Engineer: This site on Cyclin-A2 mixes exposed hydrophobic side chains with polar and charged groups. How does a small helical binder cover the greasy parts while suiting the polar ones?

The target sequence is MTIVYSFSFQFLGELSLIDADPYLKYVPSVIAGAAFHLALQTVTGQSWPESLVQKTGYTLESLKPCLLDLQQTYLRAPQHAQQSIREKYKHAKYHGVSLLSPPDTLHA

The starting binder, a 65-residue minibinder, is DKAFDILLELVAPFMKLLDKAAAEAAADADDDDDDEKKYYYKMAKSWIKNGDKIVDTVEKAEKNQ

Co-folded model of the target and the binder:
Amino acid sequence: MTIVYSFSFQFLGELSLIDADPYLKYVPSVIAGAAFHLALQTVTGQSWPESLVQKTGYTLESLKPCLLDLQQTYLRAPQHAQQSIREKYKHAKYHGVSLLSPPDTLHA
Amino acid sequence: DKAFDILLELVAPFMKLLDKAAAEAAADADDDDDDEKKYYYKMAKSWIKNGDKIVDTVEKAEKNQ
Repeated sequence: MTIVYSFSFQFLGELSLIDADPYLKYVPSVIAGAAFHLALQTVTGQSWPESLVQKTGYTLESLKPCLLDLQQTYLRAPQHAQQSIREKYKHAKYHGVSLLSPPDTLHA
Repeated sequence: DKAFDILLELVAPFMKLLDKAAAEAAADADDDDDDEKKYYYKMAKSWIKNGDKIVDTVEKAEKNQ
């Protein structure tokens, strides 16, 4: 289970790094927080935990603008011109995390 | 779950490494049109490199459970 979170987290982060619009406006640590929350929600429906609020200083509310952009990136990824990242994370080595269904709503 | 606790401990250091790489990329940016592409290339390398370390650590933790 935890390794699936880790690969989903890495997949989502890599997706954000191919699109300067909108991701240039976010500090990379904010992108990482958004990617981690979205990975948790995708895999088990969980949210950004309080322990990470304490360790990082980021709340779910502070991550929300980037989360909204990343959710759209995730939903639209199959139609993106660049498919090499999705193809990488379809392999069994990565537990096929790019094949997981993106959440339609950002609830936890 | 020890593997999940390990993952949680690795997130903040990972974020710090990314922000450090971004600051270093910004310090190199005096070019005009290519700064954005160079920035994202450096960020992608940092994300993949440090992300691979997270995955390796988590895989070992799960195998030892």

Analyst: Each step is compared with the incumbent, the best design so far. All structures and binding changes here are computed, and none is confirmed by measurement.

Engineer: Start with V55A, in the binder's second helix, where valine rests against target Phe7.

Analyst: This is predicted to improve binding greatly, and it becomes the incumbent. Ala55 still reaches Phe7. Binder Asp52 replaces Trp47 as the hydrogen-bond partner of target Gln10, and binder Leu8 meets target Pro49. The smaller side chain may let the helix settle more comfortably, and alanine also favors helices.

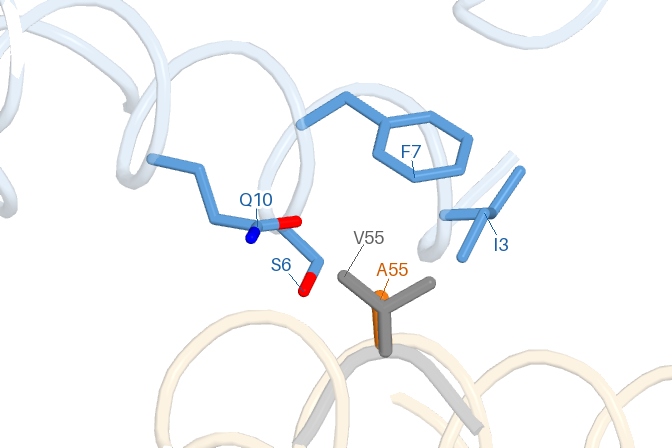
V55A beside target Ile3, Ser6, Phe7 and Gln10, with the old side chain gray, the new one orange and target residues blue. Here and below, any dashes link polar atoms that lie close in one sampled model; a bond that most other predictions lack is treated as absent in the text.

Engineer: What about I48S? That second-helix isoleucine lies against target Glu14.

Analyst: It ranks far lower. Serine only grazes target Gln10. Binder Val11 and Leu18 lose their holds on target Leu52 and Pro28, despite new first-helix contacts with target Tyr5 and Lys55. Isoleucine probably covers the nonpolar stem of Glu14, which serine is too short to do.

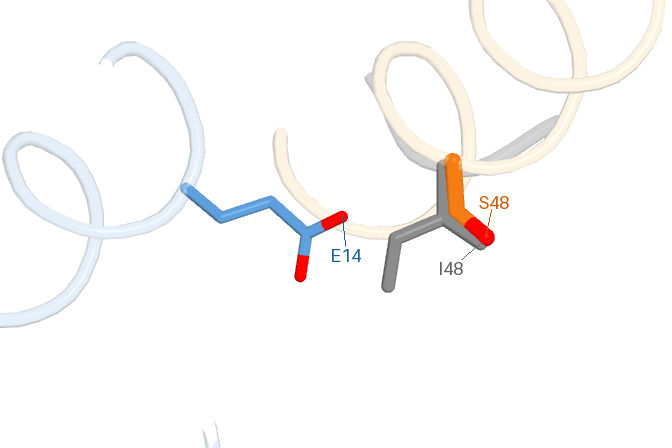
I48S beside target Glu14.

Engineer: L18A shortens a first-helix leucine that touches target Pro28.

Analyst: Computed binding is about level, so the incumbent stays. Alanine hardly reaches Pro28, suggesting that the leucine contact adds little.

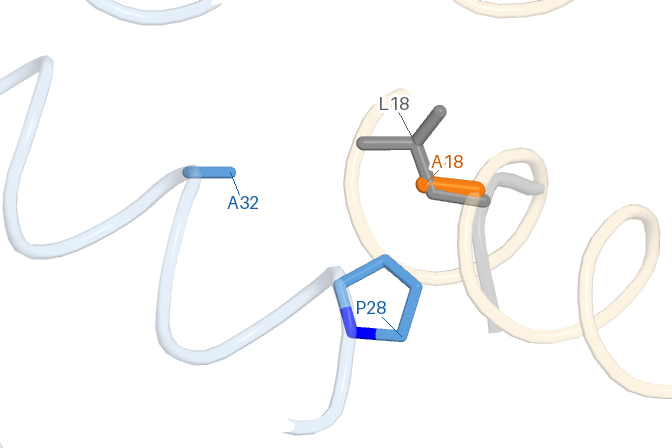
L18A with target Pro28 and Ala32.

Engineer: And L18A+Y40L? Besides that Pro28 contact, it alters a second-helix tyrosine that covers target Leu17, Ala20 and Leu24 and hydrogen-bonds to the Leu24 backbone.

Analyst: The pair ranks higher, and both edits enter the incumbent. Binder Leu40 keeps the nonpolar contacts without the hydrogen bond, and binder Met43 and Ala44 now reach target Leu17, though binder Leu8 leaves target Pro49. Since L18A alone is neutral, Y40L likely supplies the gain, perhaps by letting its neighbors close around Leu17.

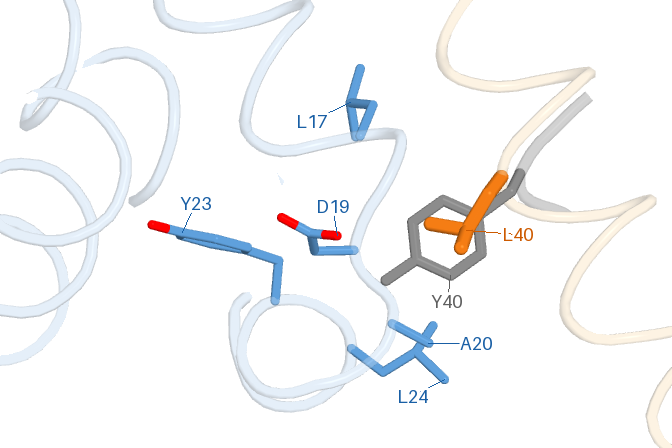
Y40L among target Leu17, Asp19, Ala20, Tyr23 and Leu24.

Engineer: T57I changes a second-helix threonine with no lasting target contact.

Analyst: It ranks about the same and is not kept. Isoleucine finds no steady partner either, so its extra hydrophobic surface apparently goes unused.

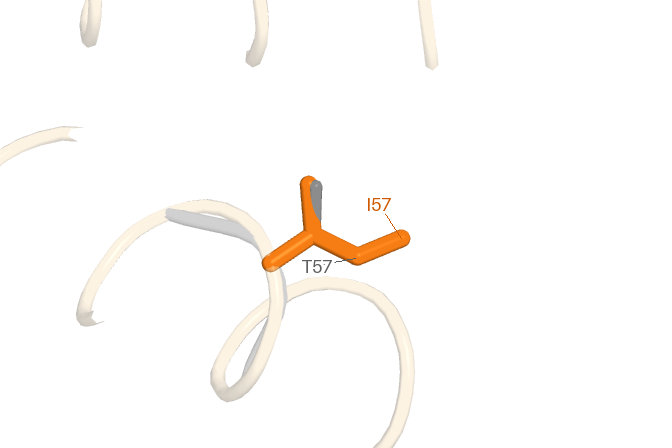
T57I, with no target residue near enough to draw.

Engineer: Next is D19F. This first-helix aspartate sits against target Ser29, hydrogen-bonding to its side chain and backbone.

Analyst: The edit is computed to be strongly unfavorable, and no reliable binding arrangement emerges, so new contacts cannot be described. Phenylalanine cannot make those hydrogen bonds, and its ring may also crowd the site.

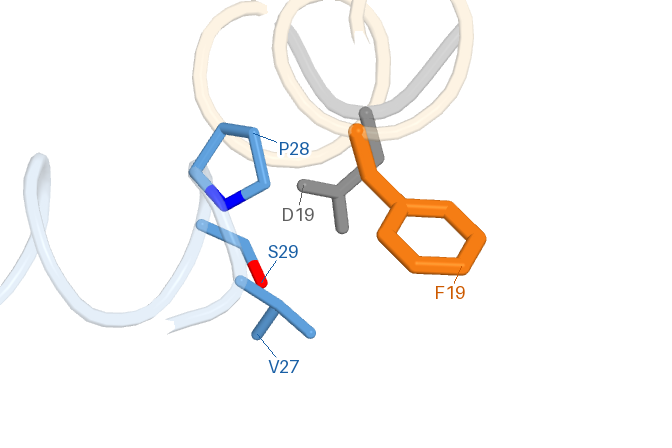
D19F near target Val27, Pro28 and Ser29.

Engineer: How does E36R+I54M fare? In the second helix, Glu36 touches target Leu24 and Ile54 brushes target Ser6.

Analyst: Predicted binding hardly moves, and neither edit is kept. Arg36 still meets Leu24, while Met54 reaches target Phe9. The Leu24 contact plausibly uses the carbon stem that glutamate and arginine share, regardless of charge.

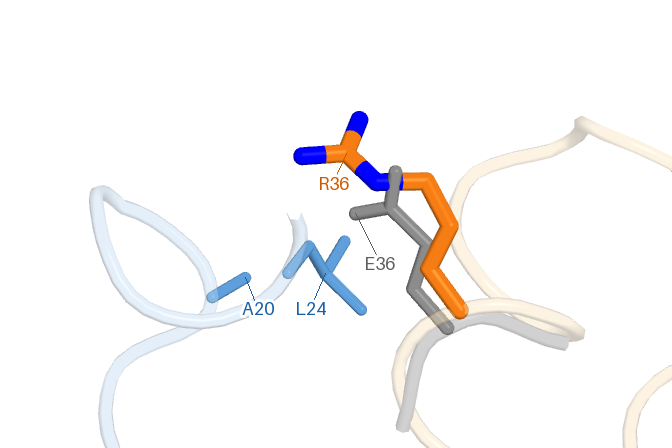
E36R beside target Ala20 and Leu24.

Engineer: What about I54M alone, starting from that faint Ser6 contact?

Analyst: It ties with the incumbent, which stays. Methionine again reaches target Phe9, but binder Phe14 already touches that ring, so further coverage may be worth little.

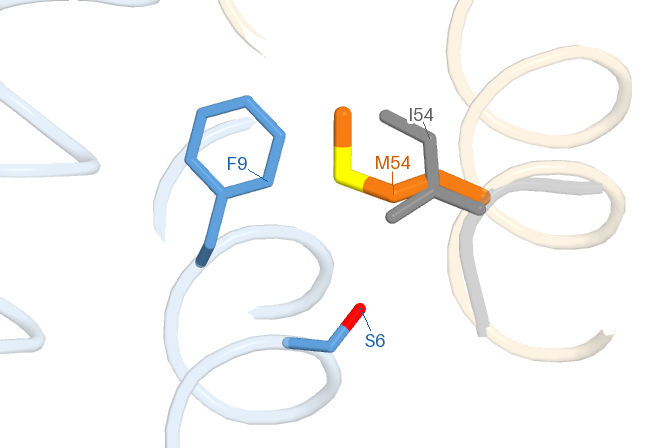
I54M with target Ser6 and Phe9.

Engineer: Now D1S+F14L. Asp1, at the binder's tip, hydrogen-bonds to target Thr2, and first-helix Phe14 contacts target Phe9 and Ala32.

Analyst: The ranking is essentially unchanged, so the pair is set aside. Ser1 only skims Thr2, and Leu14 keeps Phe9 but not Ala32. Binder Trp47 trades target Ile31 for closer contact with Gln10 and Glu14, while binder Met15 loses Ala32. The interface seems to absorb these changes by repacking.

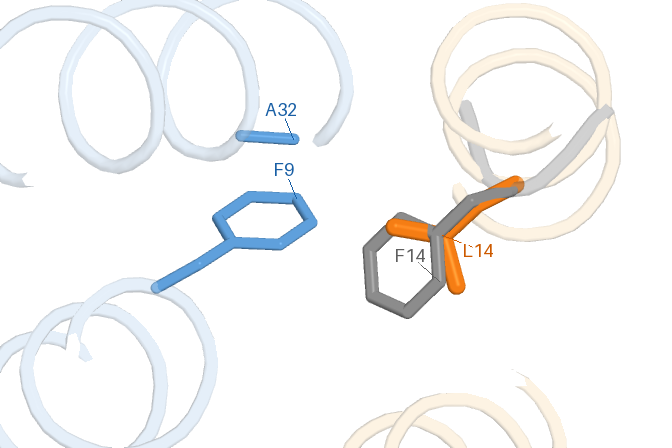
F14L with target Phe9 and Ala32.

Engineer: I48G removes the side chain that lies along target Glu14.

Analyst: Computed binding goes down, and isoleucine stays. Gly48 makes a backbone hydrogen bond to target Gln10, which apparently does not compensate. Like serine, glycine gives up the Glu14 contact, pointing to a need for nonpolar bulk here. It may also loosen the helix.

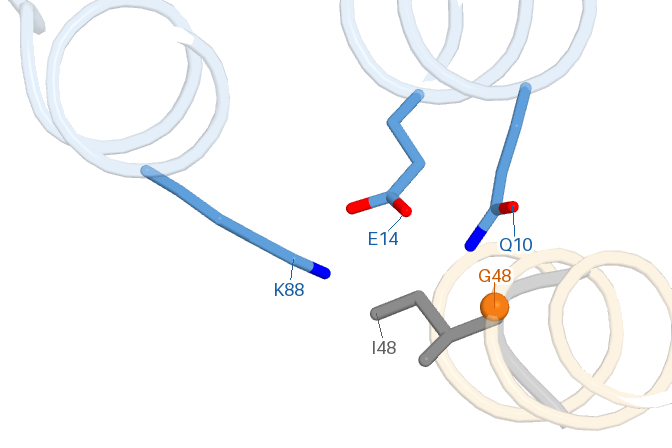
I48G near target Gln10, Glu14 and Lys88.

Engineer: E9D shortens a first-helix glutamate that only grazes target Lys55 in the incumbent.

Analyst: The edit is computed to be neutral and is not adopted. Asp9 forms a salt bridge with Lys55, but such pairs often gain little when they must compete with water.

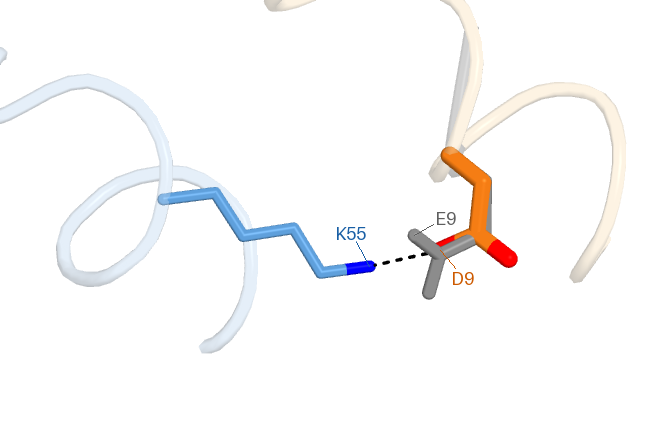
E9D beside target Lys55.

Engineer: What does D1S do alone, at the aspartate bonded to target Thr2?

Analyst: It ranks level, leaving the incumbent in place. Serine loses the hydrogen bond and scarcely touches Thr2. A bond from a presumably mobile chain end seems dispensable.

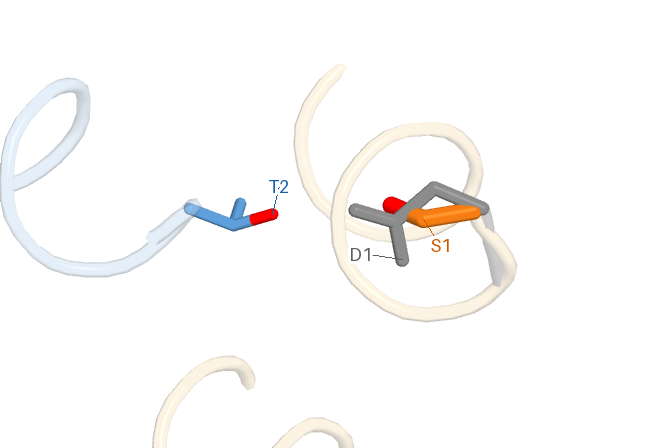
D1S beside target Thr2.

Engineer: L8M+A25I alters the first helix. Leu8 contacts target Phe36 and Leu52, while Ala25 has no steady partner.

Analyst: No clear change in binding is predicted, so neither is carried forward. Met8 keeps both contacts and adds target Pro49, binder Leu7 reaches target Tyr5, and Ile25 stays unengaged. Methionine probably just does the same hydrophobic job as leucine.

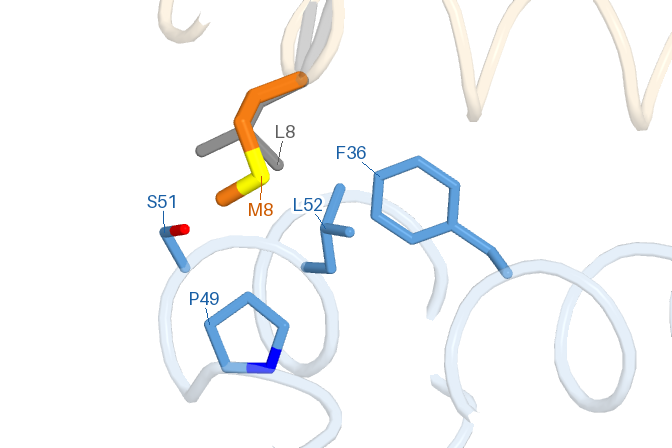
L8M among target Phe36, Pro49, Ser51 and Leu52.

Engineer: And F14L by itself, replacing the ring against target Phe9 and Ala32?

Analyst: Computed binding holds steady, and Phe14 stays. Leucine retains Phe9, binder Trp47 and Met15 shift as they do with D1S+F14L, and binder Leu40 picks up target Asp19. An aromatic ring appears optional here.

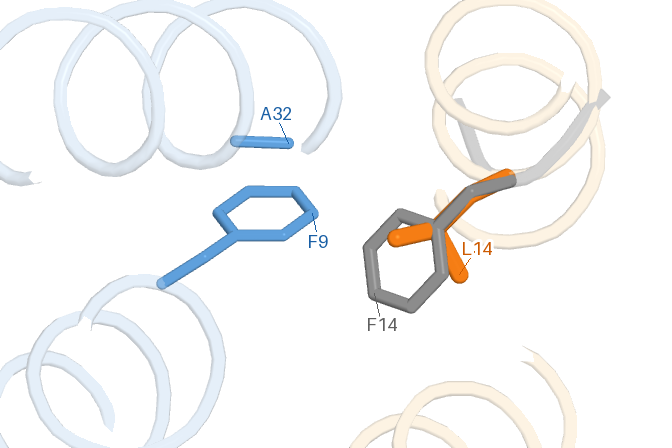
F14L next to target Phe9 and Ala32.

Engineer: Consider A12V+I54M. First-helix Ala12 lightly touches target Lys55 and Thr56, and Ile54 brushes target Ser6.

Analyst: This ranks alongside the incumbent without replacing it. Val12 rests on Lys55 and Met54 on target Phe9. With I54M neutral alone, valine's firmer contact seems to add little too.

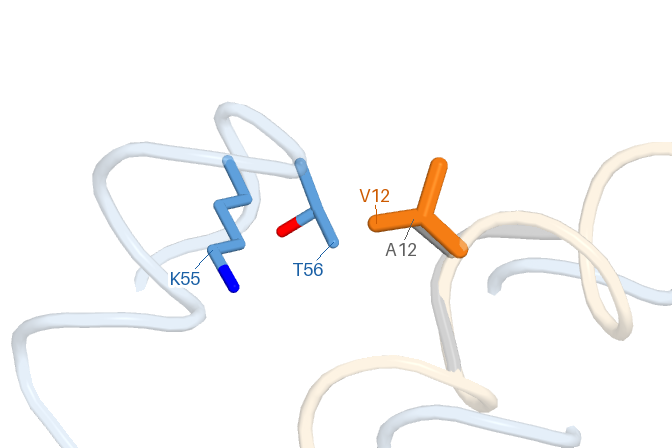
A12V near target Lys55 and Thr56.

Engineer: A3N changes an alanine early in the first helix, against target Thr2.

Analyst: It is predicted to impair binding severely and is dropped. Asn3 still touches Thr2, but binder Phe4 and Glu62 lose their packing against it. Binder Leu7 and Glu59 gain contacts with target Tyr5 and Ile3, respectively. A larger polar group may disturb the fit around Thr2, though the contacts alone do not explain so large a drop.

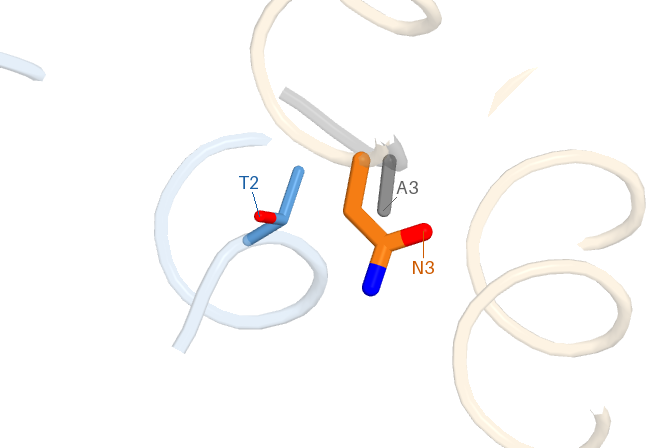
A3N beside target Thr2.

Engineer: What about A18E+A22L? In the first helix, Ala18 skims target Pro28 and Ala22 sits against it.

Analyst: Computed binding goes down sharply, so both alanines stay. Glu18 contacts Pro28 and Leu22 contacts target Val27 and Pro28, while binder Ala44 loses target Leu17. A charge beside proline could be costly, or the added bulk could push the binder away. The two edits cannot be judged separately.

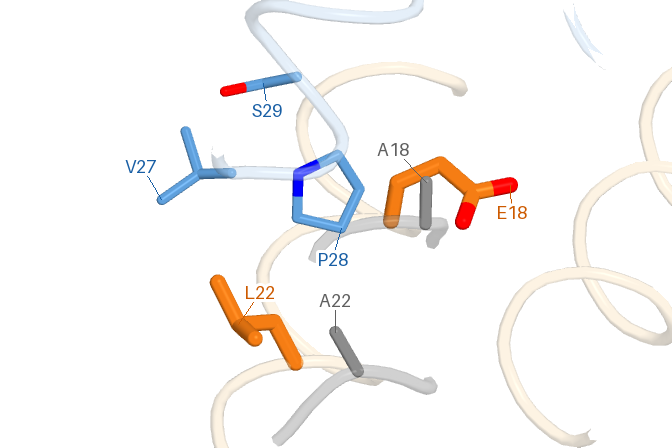
A22L and A18E around target Val27, Pro28 and Ser29.

Engineer: Take M15F+D19A, also in the first helix. Met15 nestles among target Ser29, Ala32, Trp48, Thr56 and Tyr58, and Asp19 hydrogen-bonds to Ser29.

Analyst: The pair ranks far lower and is discarded, with no trustworthy placement of the binder. A rigid ring may not fit where methionine bends, and alanine cannot supply aspartate's hydrogen bonds. Either could be responsible, although D19F also removes those bonds and leaves the placement uncertain.

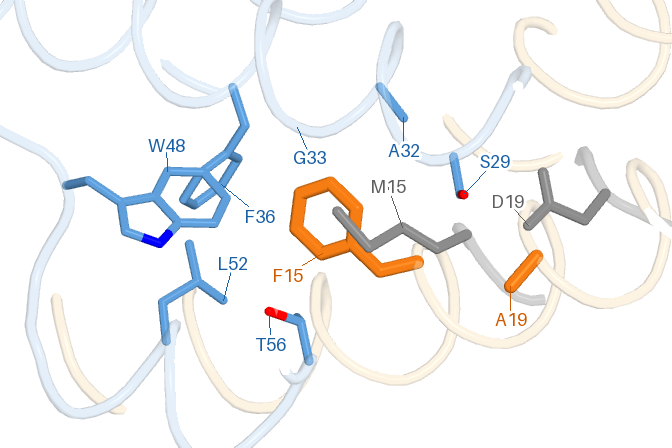
M15F and D19A among target Ser29, Ala32, Gly33, Phe36, Trp48, Leu52 and Thr56.

Engineer: Which design comes out best overall?

Analyst: The one carrying L18A+Y40L+V55A. It ranks far higher than the start, and its interface is predicted with confidence.

Its sequence is DKAFDILLELVAPFMKLADKAAAEAAADADDDDDDEKKYLYKMAKSWIKNGDKIADTVEKAEKNQ

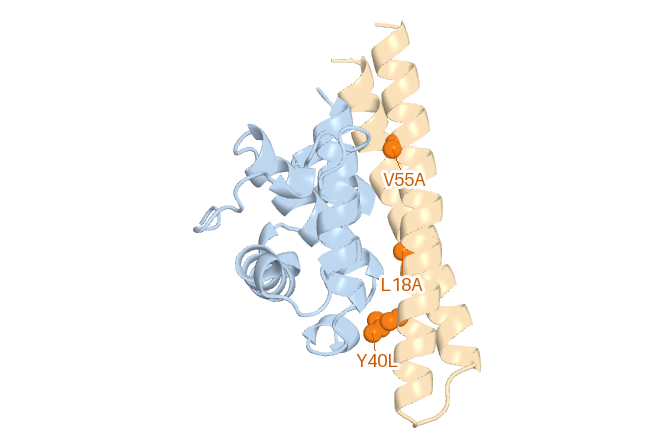
The final complex, with the target pale blue, the binder pale orange and side chains that differ from the start as orange spheres.

Engineer: So what does this target want from a binder?

Analyst: The predictions favor a close, mostly hydrophobic fit across both helices. On the first, binder Leu7, Leu8 and Val11 cover target Phe36, position 14 meets target Phe9 with phenylalanine or leucine, and Met15 sits by target Trp48 and Tyr58. On the second, binder Trp47 spans target Phe9, Gly13, Leu17, Ile31 and Ala32, while Val58 and Glu62 hold target Thr2 and Ile3. Several of these are never varied alone, so their importance is inferred from contacts.

The clearest predicted preferences are alanine at binder position 55 against target Phe7, leucine over tyrosine at 40 against target Leu17, Ala20 and Leu24, and isoleucine at 48 along target Glu14. They also favor keeping binder Asp19 bonded to target Ser29, and binder Ala3 beside target Thr2.

The changes to avoid, by these predictions, are serine or glycine at binder position 48, asparagine at 3, loss of the aspartate at 19, and glutamate at 18 combined with leucine at 22. Extra contacts from binder positions 9, 12 and 54 bring no computed gain, so a snug fit appears to matter more than simply touching more of the target.